Side-chain substitutions in a minibinder against Sjogrens syndrome scleroderma autoantigen 1

The target was Sjogrens syndrome scleroderma autoantigen 1 from Nitrososphaerota: MSSEDSASRIRSAASLLVKGGTLTSDACPKCGGVQVRFANKTTCINCGNEVKAGAAQKAEPEKAAPAQASSGLASAASLIEEKIMLLATEIKNESDISVQKQKAELLESYLRILEKTKSLLG

The starting design was a 72-residue minibinder: SSRRIARLGLELLTAVREEMEERAREEAESEEALREIMEIYRILFLIIAEQAARRLRAPGEEERFDRFMRAN

Structure prediction before any mutation:
């Protein structure tokens, strides 16, 4: 019985992550668990507590990330674009040539996949 | 509580992979499209798994988590 409640919360969190949600670094105020942010709402995967964005900061303006529930491809495109930007910065700052090469190869894969994703969207 | 957090991480990633497979089959119009969509979802899965590794693993559980990632 209670294990089904936990599984349901986990499946819901997984759906949110595929739709473009993110795991936040902010601990749940009730239990200290990890939270998923999606559509201006933050949900703890451990206890199920929900907090509307009113108190939580989305001070960084937002990617204008659409509160989109339509397609995993759309969420993949947005998330991949974010990772490309972060990875480019990591490559710029990487002093180990072997690690830098690995990151550059990953960046190329992300760019190729982003192009495919946008083509499939439309 | 550390062990519980690590277990939640593995359960979450399993659920994410299952959701991606289900959505890919619903979206694909052909075997070729399915293959391409699954390639894209694999990248999304790796991104989500990296986030989970930072936030859901207990100290000392890194190798088990990494082994799970390689198997999936």
């Amino acid at each position: 019985m209670s294990s089904e409640d936990s599984a349901s919360r986990i499946r819901s969190a997984a759906s949110l992550l595929v739709k473009g949600g993110t795991l936040t670094s902010d601990a749940c105020p009730k239990c200290g668990g990890v939270q998923v942010r999606f559509a201006n709402k933050t949900t703890c995967i451990n206890c199920g507590n929900e907090v509307k964005a009113g108190a939580a900061q989305k001070a960084e303006p937002e990617k204008a990330a659409p509160a989109q529930a339509s397609s995993g491809l759309a969420s993949a495109a947005s998330l991949i674009e974010e990772k490309i930007m972060l990875l480019a910065t990591e490559i710029k700052n990487e002093s180990d040539i072997s690690v830098q090469k690995q990151k550059a190869e990953l960046l190329e894969s992300y760019l190729r996949i982003l192009e495919k994703t946008k083509s499939l969207l439309g | 509580s550390s062990r519980r957090i690590a277990r939640l991480g593995l359960e979450l990633l399993t659920a994410v992979r299952e959701e991606m497979e289900e959505r890919a089959r619903e979206e694909a119009e052909s075997e070729e499209a399915l293959r391409e969509i699954m390639e894209i979802y694999r990248i999304l899965f790796l991104i989500i798994a990296e986030q989970a590794a930072r936030r859901l693993r207990a100290p000392g559980e890194e190798e088990r988590f990494d082994r799970f990632m390689r198997a999936n």

The binder laid two helices across the site. The first rested on the target helix bearing Ile10, Ala14, Leu17 and Val18. The second ran from the target's helices around Leu79 and Ile113 to its strand and loops near Leu23 and Val34. Every structure and binding outcome described here was computed rather than measured.

The first variant, Leu8Ser with Val16Asp, was predicted to destabilize the complex greatly. These first-helix residues had covered target Ile10, Ala14 and Leu17, and without them the binder could not be placed reliably. Small polar groups were probably poor partners for that nonpolar face. The start remained the working design, the best so far and the basis for the next comparison.

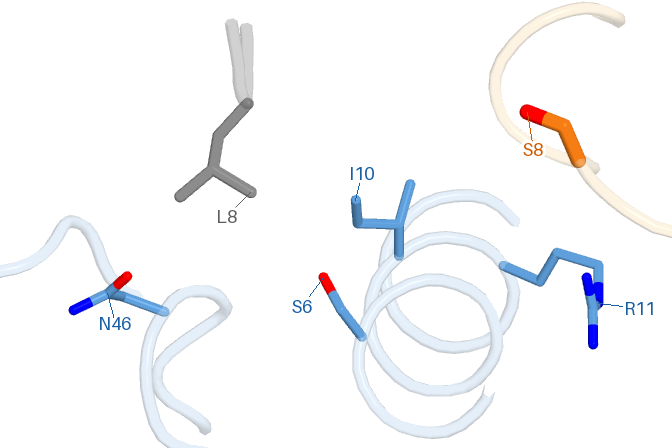
Leu8Ser near target Ile10 and Asn46, with the old side chain gray, the new one orange and target residues blue. The close-ups each come from a single predicted structure, whose polar contacts are dashed; the text goes by what most predictions agree on, which may be fewer bonds.

Arg55Ile with Leu56Met, at the end of the second helix, was predicted to stabilize the complex. Ile55 gave up arginine's hydrogen bond to the backbone of target Thr24, but kept its packing and added target Leu23. Met56 touched target Val34, as leucine had. Nonpolar coverage seemed to suit this patch, though neither substitution was tested alone. Both entered the working design.

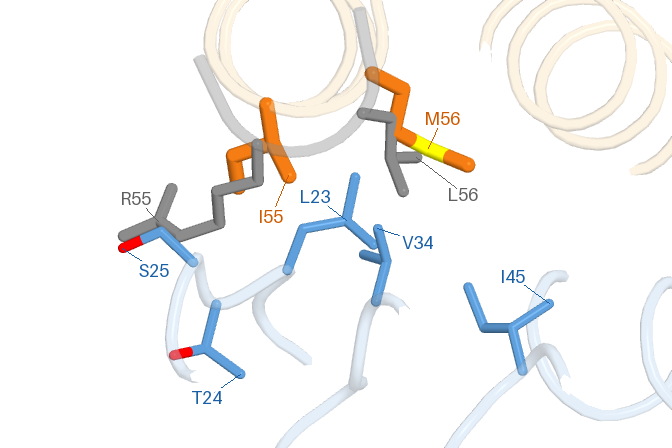
Arg55Ile and Leu56Met beside target Leu23, Thr24, Ser25 and Val34.

For Ile47Gln, the prediction was a strongly destabilized complex. Ile47, midway along the second helix, had lain against target Leu79 and Lys83, whereas the variant had no dependable placement. Burying an amide without hydrogen-bond partners may have been the cost.

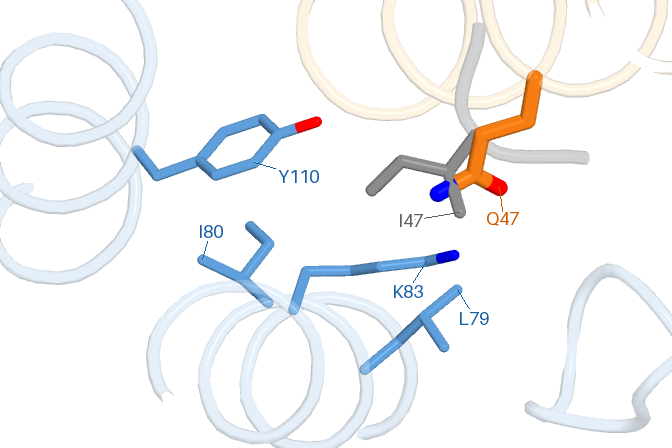
Ile47Gln with target Leu79, Ile80, Lys83 and Tyr110.

Glu39Arg left predicted stability essentially unchanged. The salt bridge to target Lys116 disappeared and the binder shifted, setting Arg39 against target Leu79 and near the like charge of target Lys83. New packing, including binder Leu44 on target Val18, may have offset the losses. The substitution was not kept.

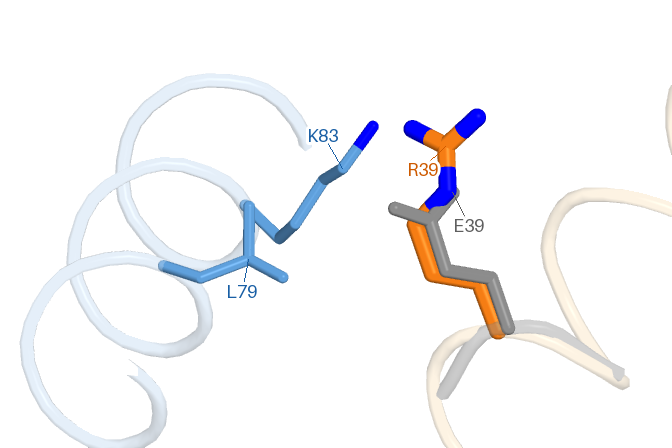
Glu39Arg near target Leu79 and Lys83.

Ala15Ile with Ile47Leu was predicted to destabilize the complex. Ile15 pressed on target Ile10, Arg11 and Ala14, a surface alanine had only grazed, while Leu47 exchanged target Leu79 for Tyr110. Binder Leu12 lost target Leu23, and binder Arg23 lost its hydrogen bond to target Ser15. Either change in shape could have disturbed the fit.

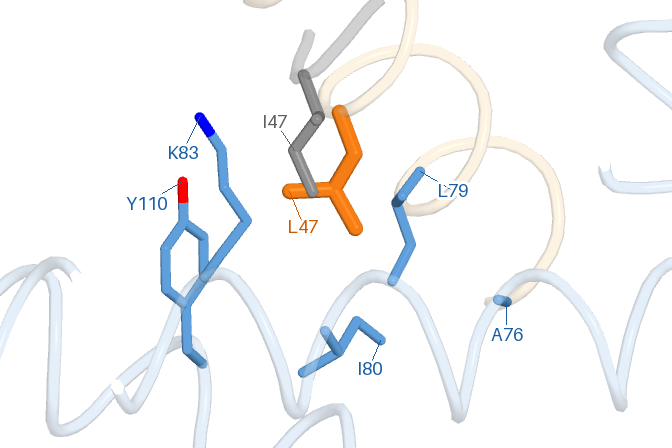
Ile47Leu among target Leu79, Lys83 and Tyr110.

Combining Ile40Arg and Ile47Arg destabilized the modelled complex. The isoleucines had covered target residues including Leu73, Leu79 and Ile113. The binder now sat differently, with neither arginine in lasting contact, perhaps because positive charges suited a lysine-edged hydrophobic surface poorly.

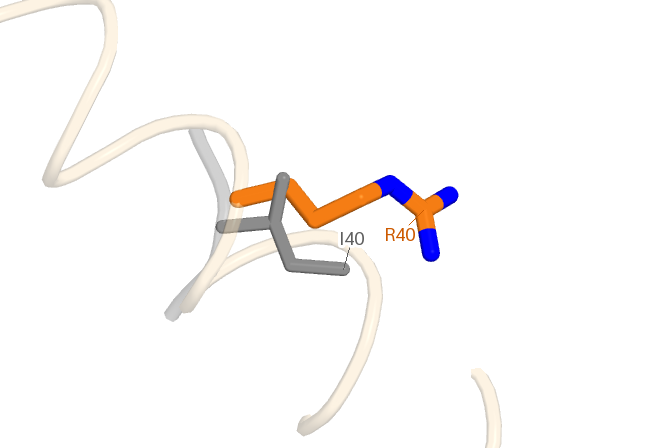
Ile40Arg, with no target residue close enough to draw.

Glu36Pro was expected to destabilize the complex. Proline packed against target Leu120, which glutamate had only brushed, but binder Ile37 lost target Leu73, and binder Ile40 lost target Ile113 and Lys116. Proline's constrained backbone may have altered this part of the second helix.

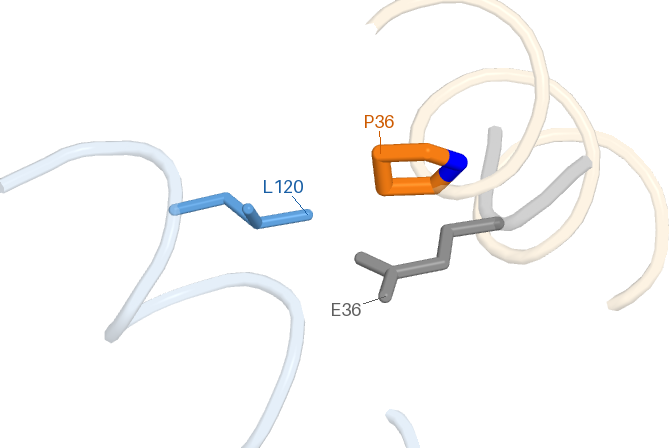
Glu36Pro beside target Leu120.

Glu19Asp with Tyr41Lys brought a large predicted destabilization. Glu19 had lain on target Ser15 and Val18, and Tyr41 on target Gly72 and Leu73. No reliable arrangement remained. The shorter reach of aspartate, the replacement of a ring by a charge, or both could have been responsible.

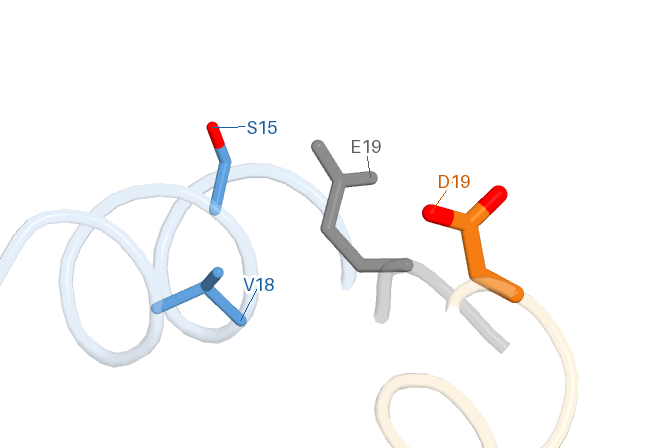
Glu19Asp near target Ser15 and Val18.

Glu39Arg with Ile43Glu was predicted to destabilize the complex severely, and the binder's position became uncertain. Since Glu39Arg alone had been neutral, suspicion fell on Ile43Glu, at least in this pairing. It put a carboxylate, which is costly to remove from water, where isoleucine had met target Tyr110 and Ile113.

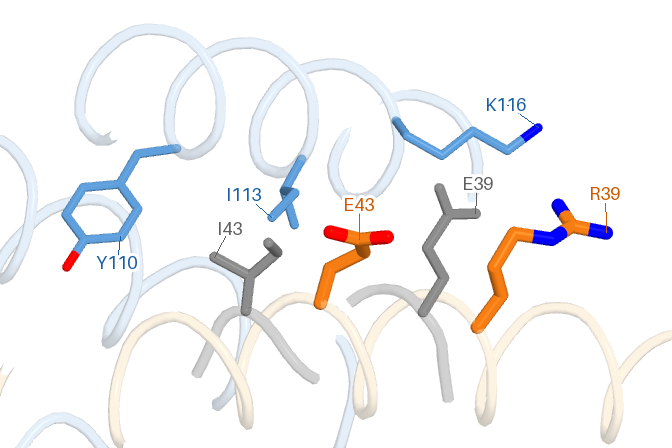
Ile43Glu and Glu39Arg with target Tyr110, Ile113 and Lys116.

Tyr41Arg with Gln51His destabilized the computed complex. Arg41 left target Gly72 and Leu73 and scarcely reached target Val18. His51 kept the contact with target Leu23 and added a hydrogen bond to its backbone, but binder Arg23 lost its contacts with target Ser15 and Lys19.

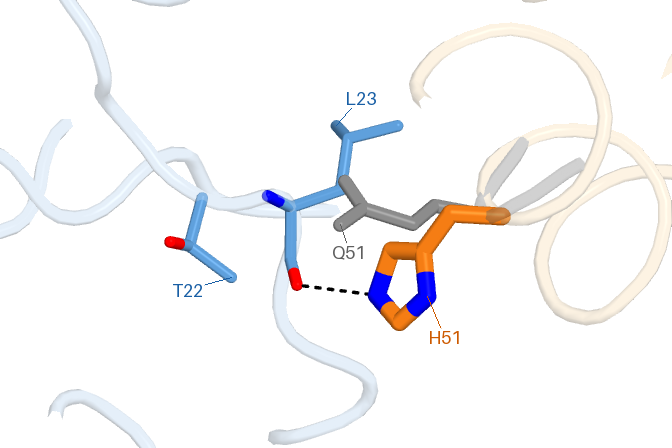
Gln51His beside target Thr22 and Leu23.

Tyr41Arg alone was predicted to destabilize the complex greatly. With tyrosine's packing on target Gly72 and Leu73 removed, the binder had no trustworthy placement. This suggested that the ring mattered, and that His51 had softened the loss in the preceding variant.

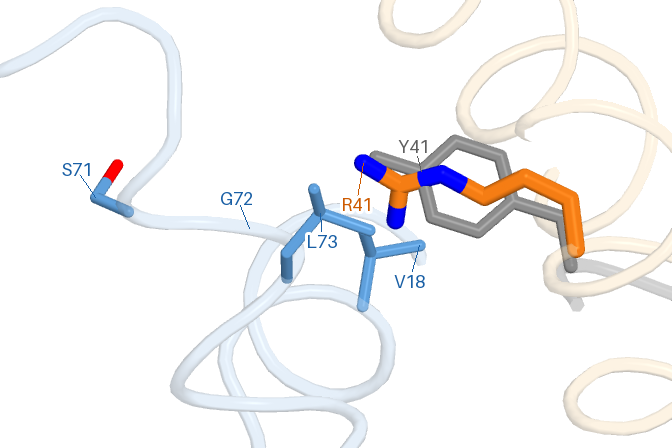
Tyr41Arg near target Val18, Gly72 and Leu73.

Ala53Arg, late in the second helix, was predicted to stabilize the complex. Neither residue touched the target consistently, and several contacts elsewhere vanished, including that of binder Ile40 with target Lys116. The contacts did not explain the gain. Arg53 joined the working design.

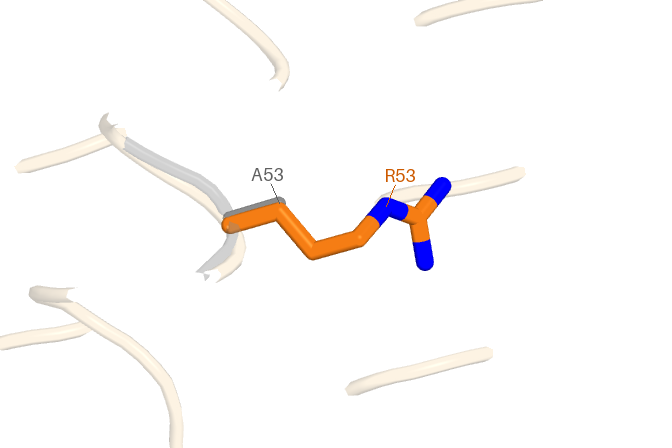
Ala53Arg, with no target residue within drawing distance.

With Arg4Leu, early in the first helix, the predicted complex was destabilized. Arginine had only skimmed target Asn46, and leucine made no lasting contact, so the interface offered little explanation.

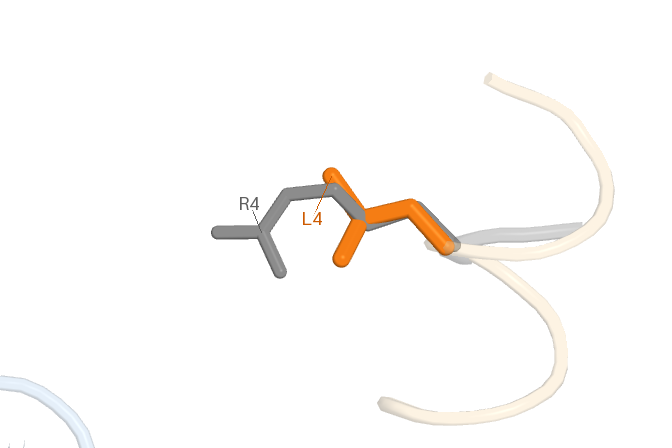
Arg4Leu, with no target residue near enough to show.

Glu11Tyr with Ile40Met was predicted to stabilize the complex greatly. In the working design, Ile40 no longer had a steady partner. Met40 reached target Leu106, Ser109, Tyr110 and Ile113, and its backbone formed a hydrogen bond with that tyrosine. Binder Glu36 also gained a salt bridge to target Lys103, while Tyr11 touched target Ile10 less than glutamate had. The contacts pointed to a good fit for the long, flexible methionine, but no variant separated the two substitutions. Both were carried forward.

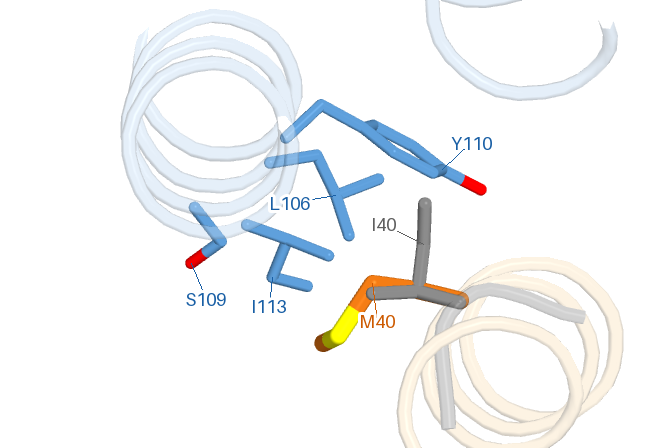
Ile40Met among target Leu106, Ser109, Tyr110 and Ile113.

Glu36Tyr with Met40Ser sharply destabilized the modelled complex. The binder shifted, and Tyr36 lay on target Lys116 and Leu120, without glutamate's polar links to target Gln102 and Lys103. Ser40 made only glancing contacts, and binder Glu39 lost the salt bridge it had by then formed with target Lys83. Losing the charge, the nonpolar bulk or both probably let the helix slide.

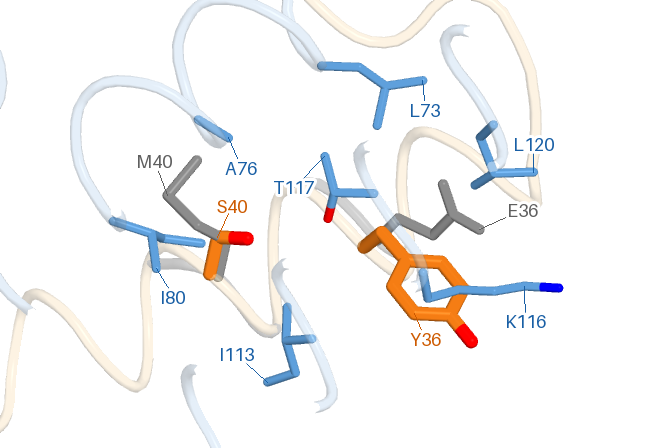
Met40Ser and Glu36Tyr with target Ile80, Ile113, Lys116 and Leu120.

A large destabilization was predicted for Ile47Asp with Arg53His, and the variant could not be positioned with confidence. Ile47 had been resting on target Lys116, while Arg53 had no regular partner. A penalty for aspartate would fit the earlier glutamine result, though removing Arg53 may also have contributed.

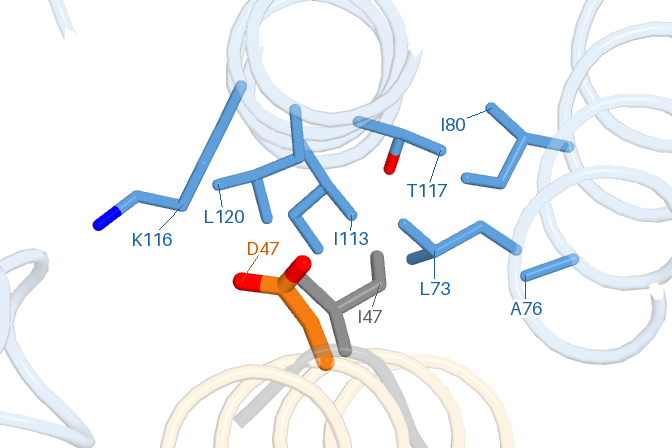
Ile47Asp near target Ala76, Ile113, Lys116 and Leu120.

Leu8Phe with Leu44His was predicted to destabilize the complex. Phe8 kept target Ile10 but traded target Ile45 for Asn46. His44 retained leucine's partners, target Val18 and Ile113, yet the binder lost its Glu36 salt bridge and Met40 hydrogen bond. Either ring may have fitted less well than leucine.

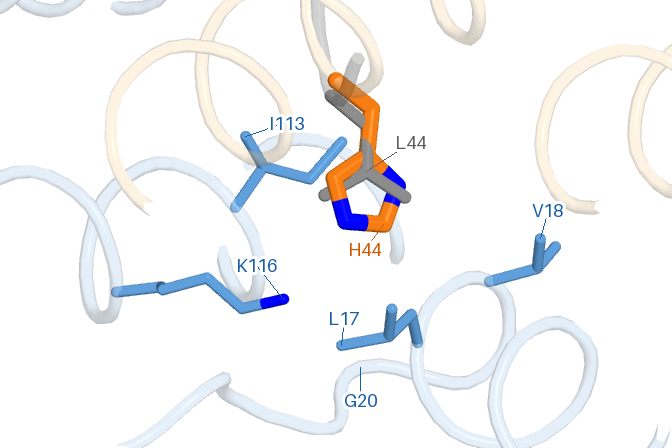
Leu44His beside target Leu17, Val18 and Ile113.

Leu44Ala with Glu50Asp strongly destabilized the computed complex. The binder moved, and Ala44 just reached target Ala76 instead of spanning target Val18 and Ile113. Asp50 left target Leu73 and approached the like charge of target Glu90. Lost packing and repulsion were both plausible causes.

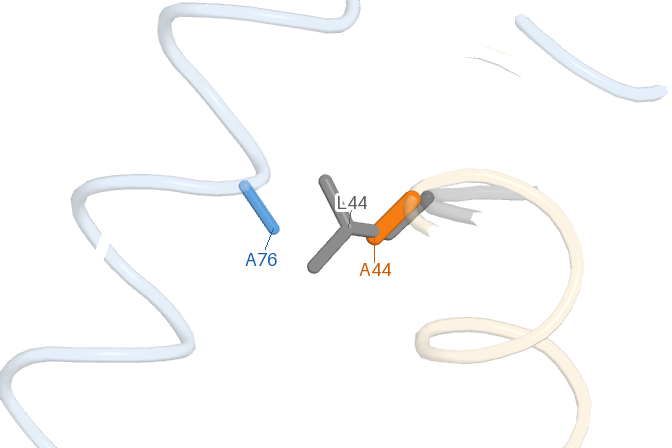
Leu44Ala near target Ala76.

The best design overall carried Glu11Tyr, Ile40Met, Ala53Arg, Arg55Ile and Leu56Met, and was predicted to form a far more stable complex than the start, with a confidently modelled interface: SSRRIARLGLYLLTAVREEMEERAREEAESEEALREIMEMYRILFLIIAEQARRIMRAPGEEERFDRFMRAN

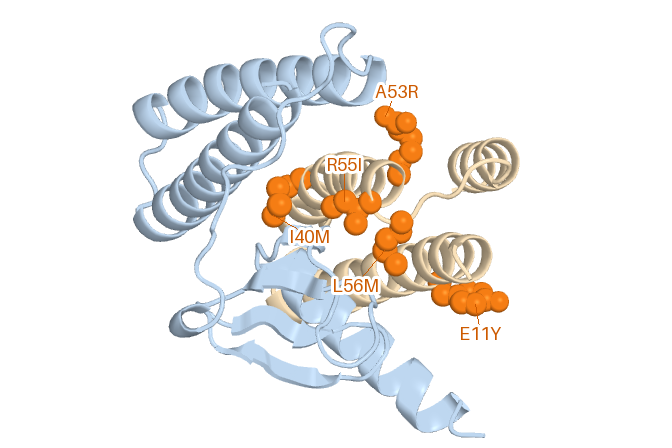
The whole final complex, with the target pale blue, the binder pale orange and side chains that differ from the start as orange spheres.

The predictions favored a broad nonpolar face on the binder. On the first helix, Leu8, Leu12 and Val16 covered target Ile10, Ala14 and Leu17. On the second, they favored a long hydrophobic side chain at position 40 near target Tyr110, tyrosine at 41, and branched aliphatic residues at 43, 44 and 47. Nonpolar residues at 55 and 56 suited target Leu23 and Val34.

Around that face, binder Glu36 and Glu39 paired with target lysines, although position 39 had tolerated arginine in an earlier design. Arginine was preferred at binder positions 4 and 53, for reasons the contacts did not reveal. The predictions argued against proline at 36 and, above all, against small, polar or charged replacements within the hydrophobic face, with the caution that many of those were tested only in pairs.